Designing a minibinder for the bacteriophage CI repressor

The target is a bacteriophage CI repressor from Enterobacterales, possibly a single domain of it. Its sequence is: MSNILDGLHDRLISELKRVGPLVVSKAAGISRATIYNWMEKGNVPLDKLSLLASAGVDITFVLTGSYVVPEASEYGTVNNADEAEMLAEYRAGDEDARDVARYTLAKAAARKRKAS

The binder has 66 residues in three helices and starts as: DDNLKALEKIIEIVKKAMKKYPTPKEIKKEALRRTTKYAKKNGIDLDVDSARLIISAITLALKAQS

All structures and outcomes here come from computational predictions of the interface, not from measurements.

The site is largely hydrophobic, built around target Ile4, Leu5, Leu46, Leu49 and Leu63, with polar groups from target Asp47, Ser50, Thr60 and Thr64. The binder meets it with Asn3, Leu7 and Ile11 from helix 1, loop residues 45 to 47, and Ser50, Leu53, Ile54, Ala57, Ala61 and Leu62 from helix 3. Note that both chains have a Leu46, an Asp47 and a Ser50. Substitutions always refer to the binder, and each design is made from, and compared with, the running best.

What happens to predicted binding with K25H/D45E/S50I is that it falls sharply. Binder Ser50 normally hydrogen bonds to target Ser50 and the backbone of target Leu46, which an isoleucine side chain cannot do. That is a plausible cause, since binder position 25 makes no steady contact and Glu45 keeps the old charge, but the design yields no reliable pose to check.

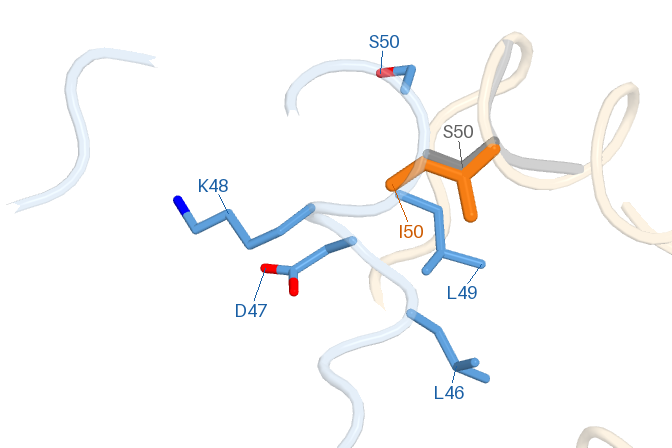
S50I laid onto the earlier pose near target Leu46, Asp47 and Ser50, with the old side chain gray, the new one orange and target residues blue. The close-ups each come from a single predicted structure, whose polar contacts are dashed; the text counts only contacts that most of the models share.

The K25H/D49H change is predicted to be neutral for binding. Binder position 25, in helix 2, has no lasting contact with either side chain, and binder position 49, in helix 3, only grazes target Ser50 before and after. The starting design remains the running best.

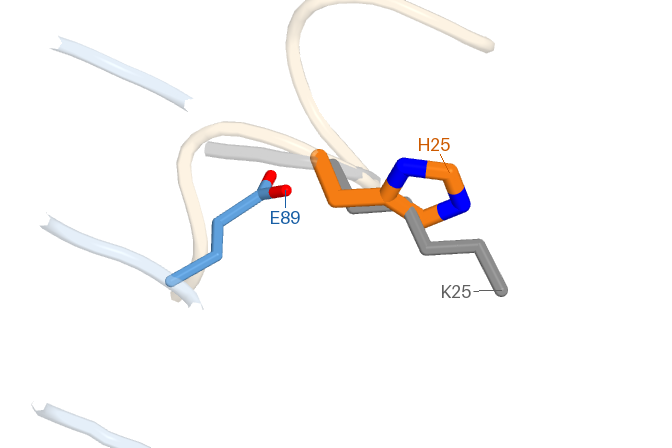
K25H with target Glu89, the old binder laid onto the new pose.

For N3T/K25E/I54L, the computed binding outlook is negative. In the running best, binder Asn3 hydrogen bonds to the backbone of target Val44, and binder Ile54 rests against target Leu49 and Leu63. Threonine may be too short for the first role, or leucine poorly shaped for the second. The new pose is too uncertain to say.

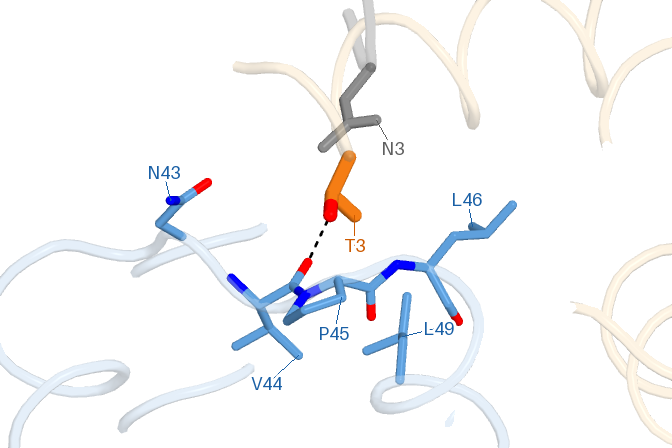
N3T beside target Asn43, Val44 and Leu46.

With N3M/A6V/D49A, predicted binding goes up. Binder Met3 gives up the backbone hydrogen bond but lies against target Leu8, Asn43, Val44 and Leu46. Binder Val6 meets target Leu46, which alanine hardly reaches, while binder Ala49 stays peripheral. Broader hydrophobic coverage by helix 1 probably outweighs the lost bond, though no substitution is tested alone. All three are carried forward.

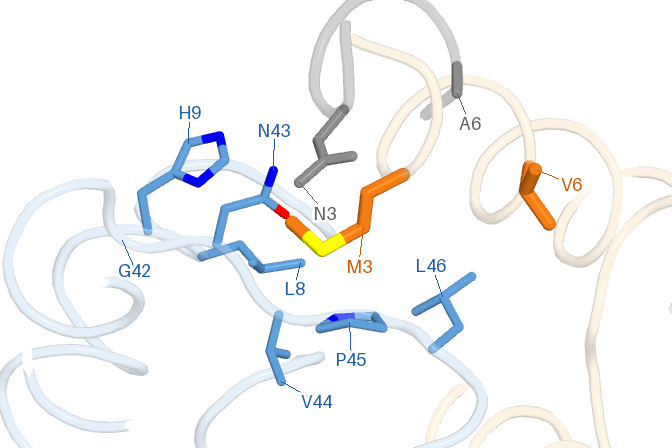
N3M and A6V with target Leu8, Asn43, Val44 and Leu46.

The D45S/L53F change badly hurts modelled binding. Serine removes a negative charge near target Asp47, which ought to be harmless, so suspicion falls on binder position 53. Leucine there sits against target Ser50, where a rigid aromatic ring may not fit. With no dependable pose, this remains an inference.

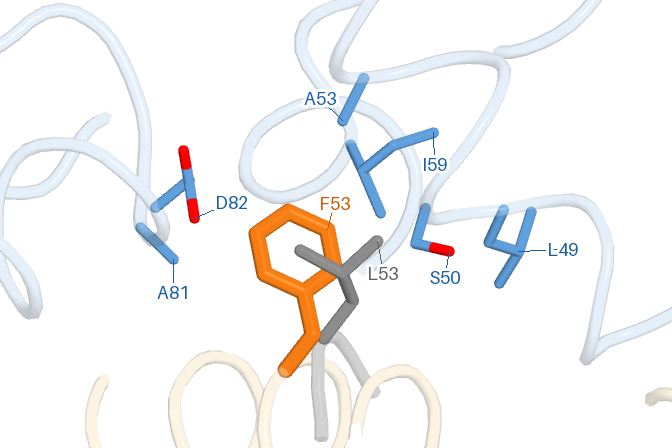
L53F near target Leu49, Ser50 and Ala53.

The predicted outlook for M3I/I54K/A57M is strongly negative, and the binder cannot be placed with confidence. Each substitution carries a risk. Isoleucine lacks the reach of binder Met3, lysine brings a charge to the spot against target Leu46, Leu49 and Leu63, and methionine adds bulk where the small binder Ala57 meets target Thr60 and Leu63.

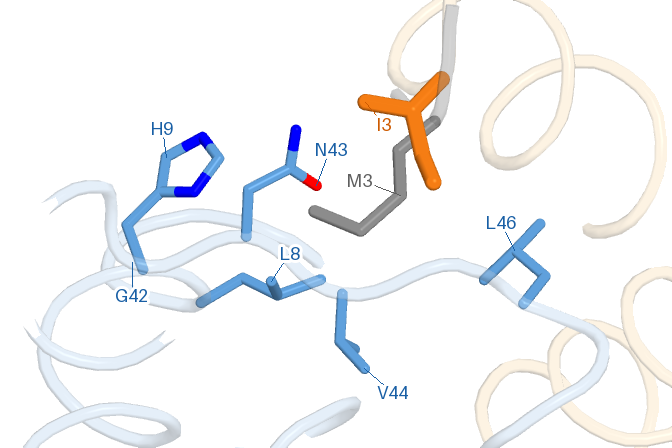
M3I laid onto the earlier pose, with target Leu8, Asn43, Val44 and Leu46.

What happens with T36L/D45A is that predicted binding rises. Binder Asp45 sits close to the like-charged target Asp47, whereas alanine rests against it without repulsion. Binder position 36, in helix 2, has no steady target contact, although an effect through the fold is possible. Relief of the charge clash is the simpler reading, and both substitutions join the running best.

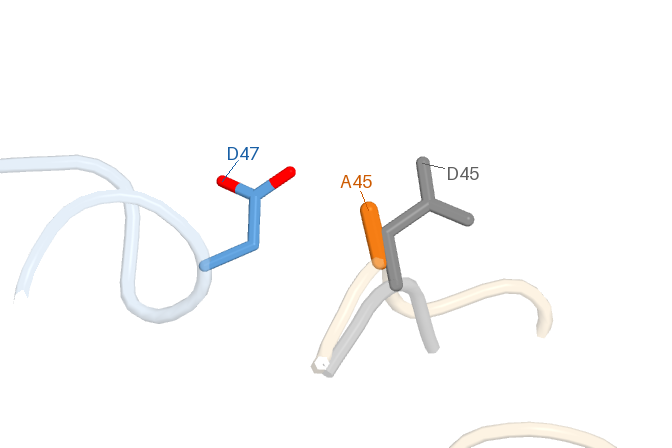
D45A beside target Asp47.

The L7V/Q65S change is expected to hurt binding. Binder Leu7 spans target Leu5, Leu46 and Leu63, and the shorter valine keeps only the first. Binder position 65 also loses a faint touch on target Ile4. Binder Leu4 picks up target Leu8, apparently too little to repay the gap in the hydrophobic center.

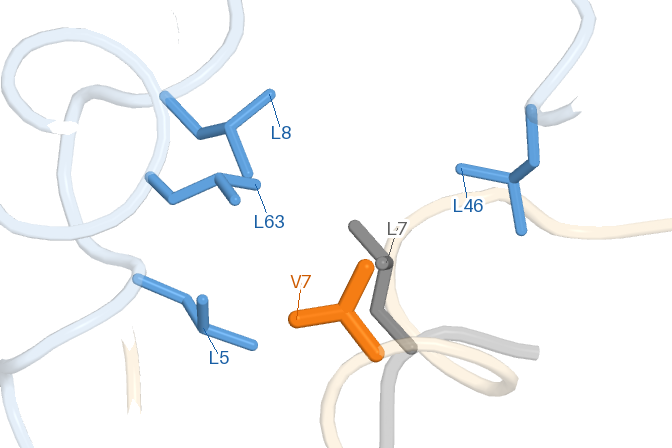
L7V among target Leu5, Leu8, Leu46 and Leu63.

For A45P/A61K, the computed binding outlook is positive. Proline keeps the loop's contact with target Asp47. Binder Lys61 still lies against target Ile4 and Thr64 and adds a hydrogen bond to the latter's backbone. Lysine may suit this edge because its hydrocarbon stem can cover nonpolar surface while its amine reaches a carbonyl. The pair is carried forward.

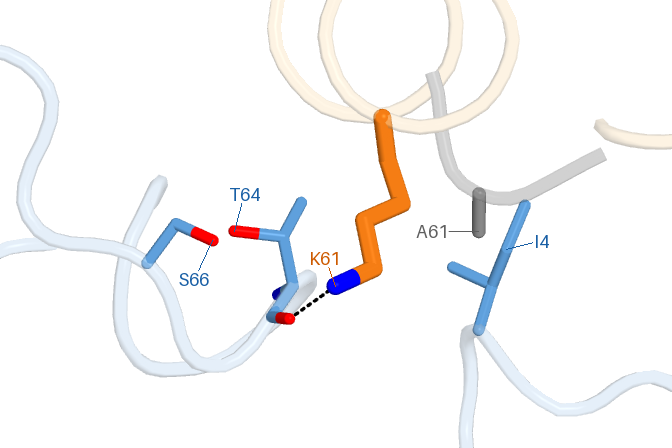
A61K with target Ile4, Thr64 and Ser66.

With I11L/S50N, predicted binding goes down. Binder position 11 keeps target Ile4 but loses target Leu5. Binder Asn50 still bonds to target Ser50 and trades the backbone of target Leu46 for those of target Asp47 and Leu49. Although binder Leu53 gains target Leu49, binder Pro45 and Asp47 lose their contacts. New hydrogen bonds, it seems, need not pay when their neighbors are disturbed.

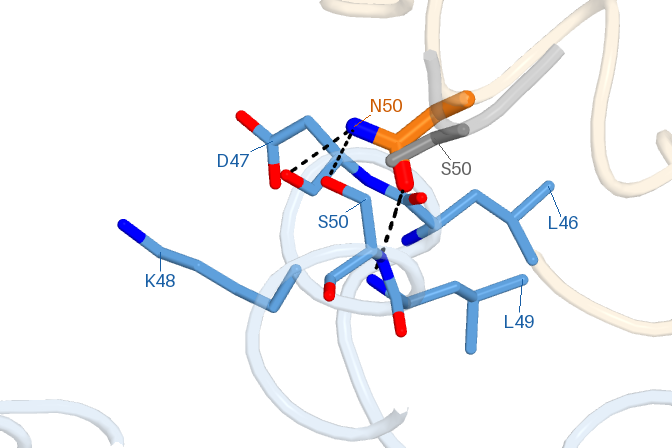
S50N alongside target Leu46 through Ser50.

The E8R/K61Y change hurts modelled binding. Binder position 8 only brushes target Leu5 with either side chain. Binder Tyr61 still covers target Ile4 and Thr64, but the backbone hydrogen bond is gone, and binder Leu4 parts from target His9. Either loss could contribute.

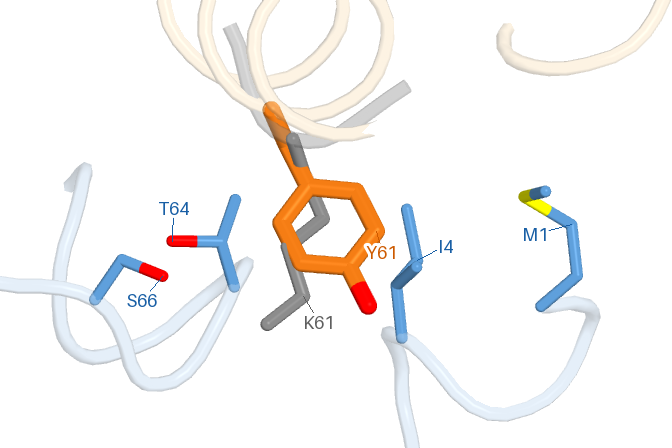
K61Y near target Ile4, Thr64 and Ser66.

The predicted outlook for E8L/D47Y is strongly negative. Binder Leu8 gains a contact with target Leu5, and binder Ser50 gains a bond to the backbone of target Asp47. Binder position 47 exchanges its hydrogen bond to target Ser50 for a ring against target Asp47. Tyrosine may be too bulky for this loop, but the contacts do not explain so large a drop.

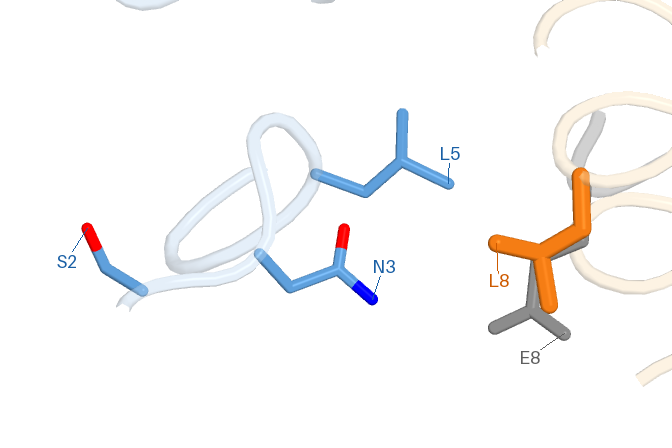
E8L with target Ser2, Asn3 and Leu5.

What happens to predicted binding with Y38W/P45A/L60D is that it stays about the same. Binder position 38 remains off the interface, alanine at binder position 45 touches target Asp47 more lightly, and binder position 60 lets go of target Val68. That outlying contact appears dispensable. The running best is unchanged.

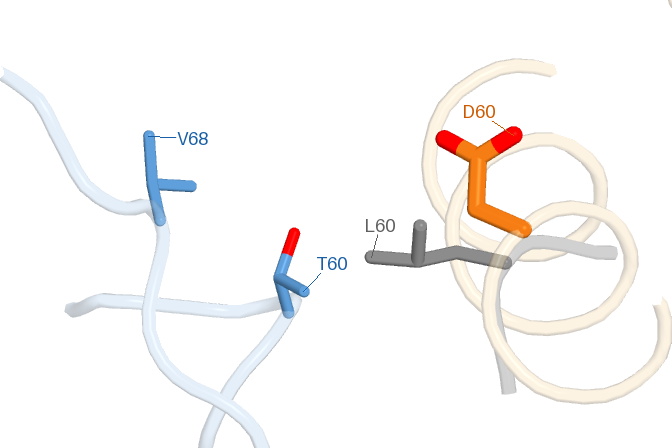
L60D near target Thr60 and Val68.

The L4K/K25R/P45S change is predicted to weaken binding. Binder Leu4 lies against target Leu5 and His9, whereas lysine merely skims the former. Binder Ser45 hydrogen bonds to target Asp47, and binder Arg25 finds no steady partner, so the lost packing on helix 1 is the likeliest cause.

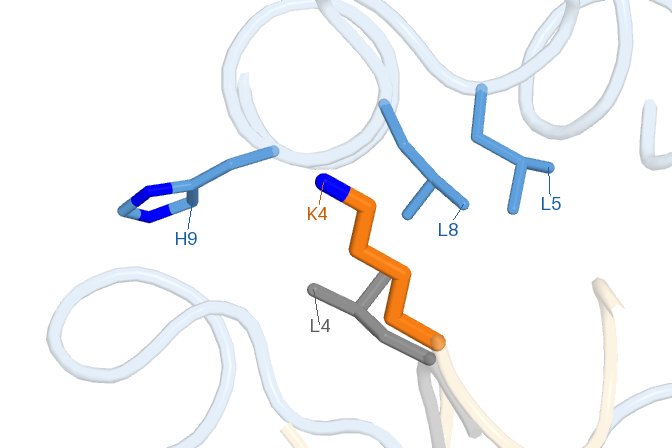
L4K beside target Leu5, Leu8 and His9.

For L7M/L46F, the computed outlook is much poorer binding. Binder Phe46 still meets target Leu46, but binder Met7 and Ile54 both lose that residue, and binder Met3 loses target Asn43. The larger ring may wedge its neighbors away, or methionine may fill the space less well than leucine. Staying hydrophobic is evidently not enough here.

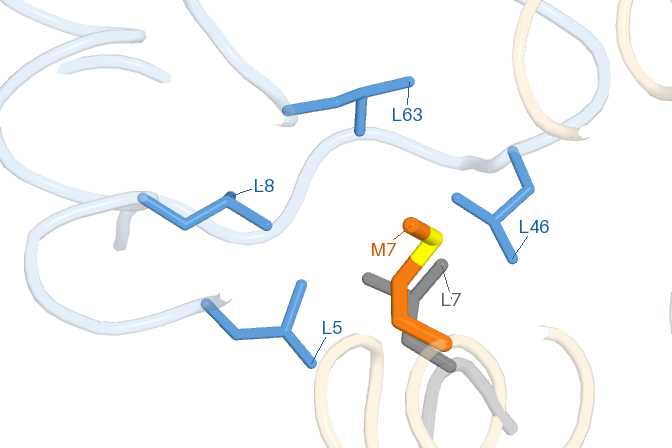
L7M among target Leu5, Leu8, Leu46 and Leu63.

With P45S/D47N, predicted binding stays put. Binder Asn47 gives up the bond to target Ser50, but it and binder Ser50 now bond to the backbone of target Asp47, a residue that binder Ser45 also engages. The loop seems to accept another arrangement of small polar groups, which suggests that serine at binder position 45 is not the main trouble in the earlier designs. Neither substitution is kept.

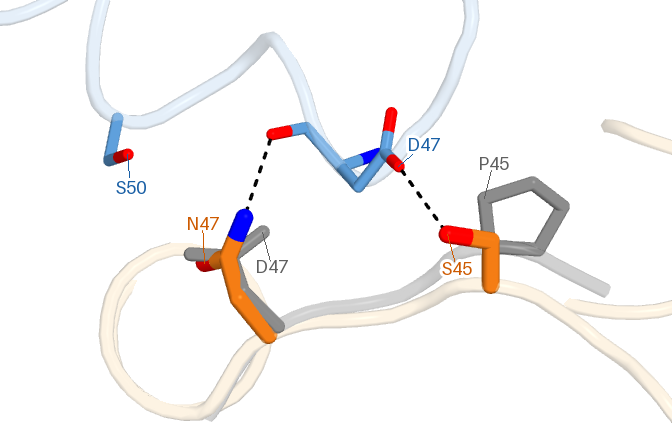
D47N and P45S with target Asp47 and Ser50.

The D1N/K61R change hurts predicted binding. Binder Arg61 reproduces lysine's contacts with target Ile4 and Thr64, backbone hydrogen bond included, and binder position 1 stays marginal near target Asn43. Apart from binder Leu4 losing target His9, the contacts offer little explanation. Keeping the bond does not by itself preserve the outcome.

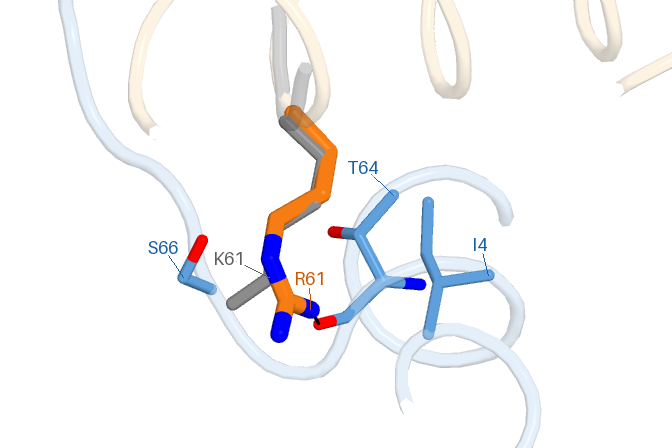
K61R beside target Ile4, Thr64 and Ser66.

The modelled binding outlook for L7F/I11R is negative. Binder Phe7 keeps leucine's partners and adds target Ile4, but binder Arg11 abandons target Ile4 and Leu5. The pose shifts, with binder Met3 moving from target Leu8 and Asn43 to target Leu5, and binder Leu4 from target His9 to target Asn3. Extra bulk and a charge facing nonpolar surface may together displace helix 1.

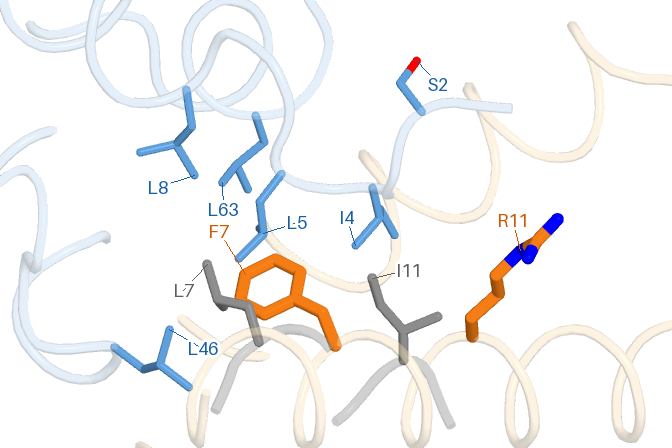
L7F and I11R with target Ile4, Leu5, Leu46 and Leu63.

What happens with P45A/I58F is that predicted binding goes up. Binder Ile58, in helix 3, reaches only target Ile4, while phenylalanine extends to target Leu5 and Thr64 as well. Binder Ala45 meets target Asp47 much as proline does, so the ring is the more likely source of the gain, though it is not isolated. Both substitutions are kept.

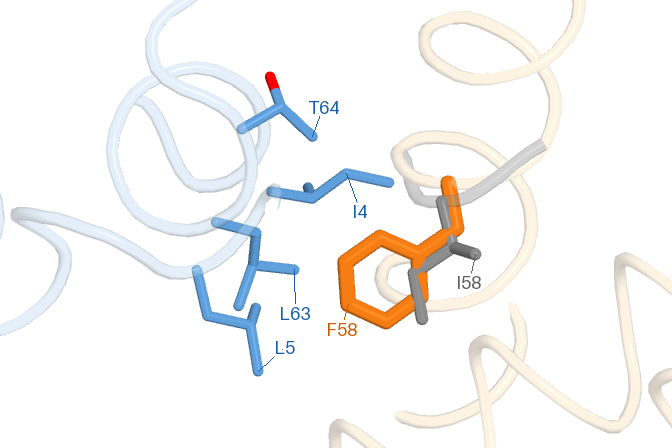
I58F among target Ile4, Leu5, Leu63 and Thr64.

This design is the overall best. It differs from the start by N3M/A6V/T36L/D45A/D49A/I58F/A61K, has a confidently modelled interface and is predicted to bind far better. Its sequence is: DDMLKVLEKIIEIVKKAMKKYPTPKEIKKEALRRTLKYAKKNGIALDVASARLIISAFTLKLKAQS

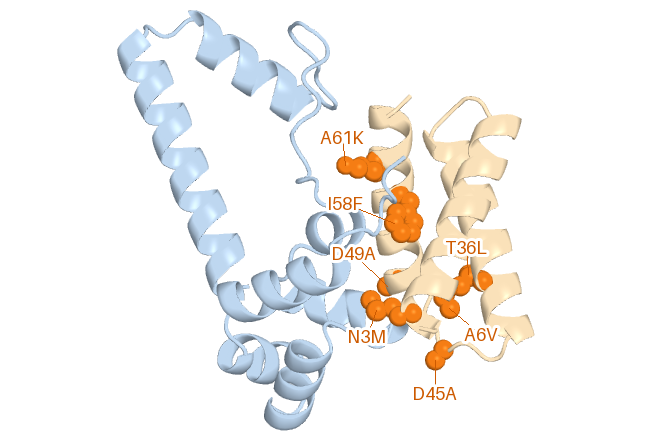
The whole final complex, with the target pale blue, the binder pale orange and the side chains that differ from the start as orange spheres.

The predictions favor a closely fitted hydrophobic face made of two helices. On binder helix 1, that means a long, flexible Met3 and aliphatic Leu4, Val6, Leu7 and Ile11, together covering target Ile4, Leu5, Leu8, Leu46 and Leu63. On binder helix 3, it means aliphatic Leu53, Ile54 and Leu62, a small Ala57, and an aromatic Phe58 over target Ile4, Leu5 and Thr64. Polar anchors flank this face: binder Ser50 bonds to target Ser50 and the backbone of target Leu46, and binder Lys61 bonds to the backbone of target Thr64 and, in the final model, to target Ser66. The binder loop does best with a small uncharged residue at 45, leucine at 46 and a small polar residue at 47.

The predictions disfavor an acid at binder position 45, next to target Asp47, positive charges at binder positions 4, 11 and 54, and aromatic rings at binder positions 46, 47 and 53. Every design that replaces binder Leu7, Ser50 or Lys61 also fares worse. Because the substitutions come in groups, each of these preferences is an inference.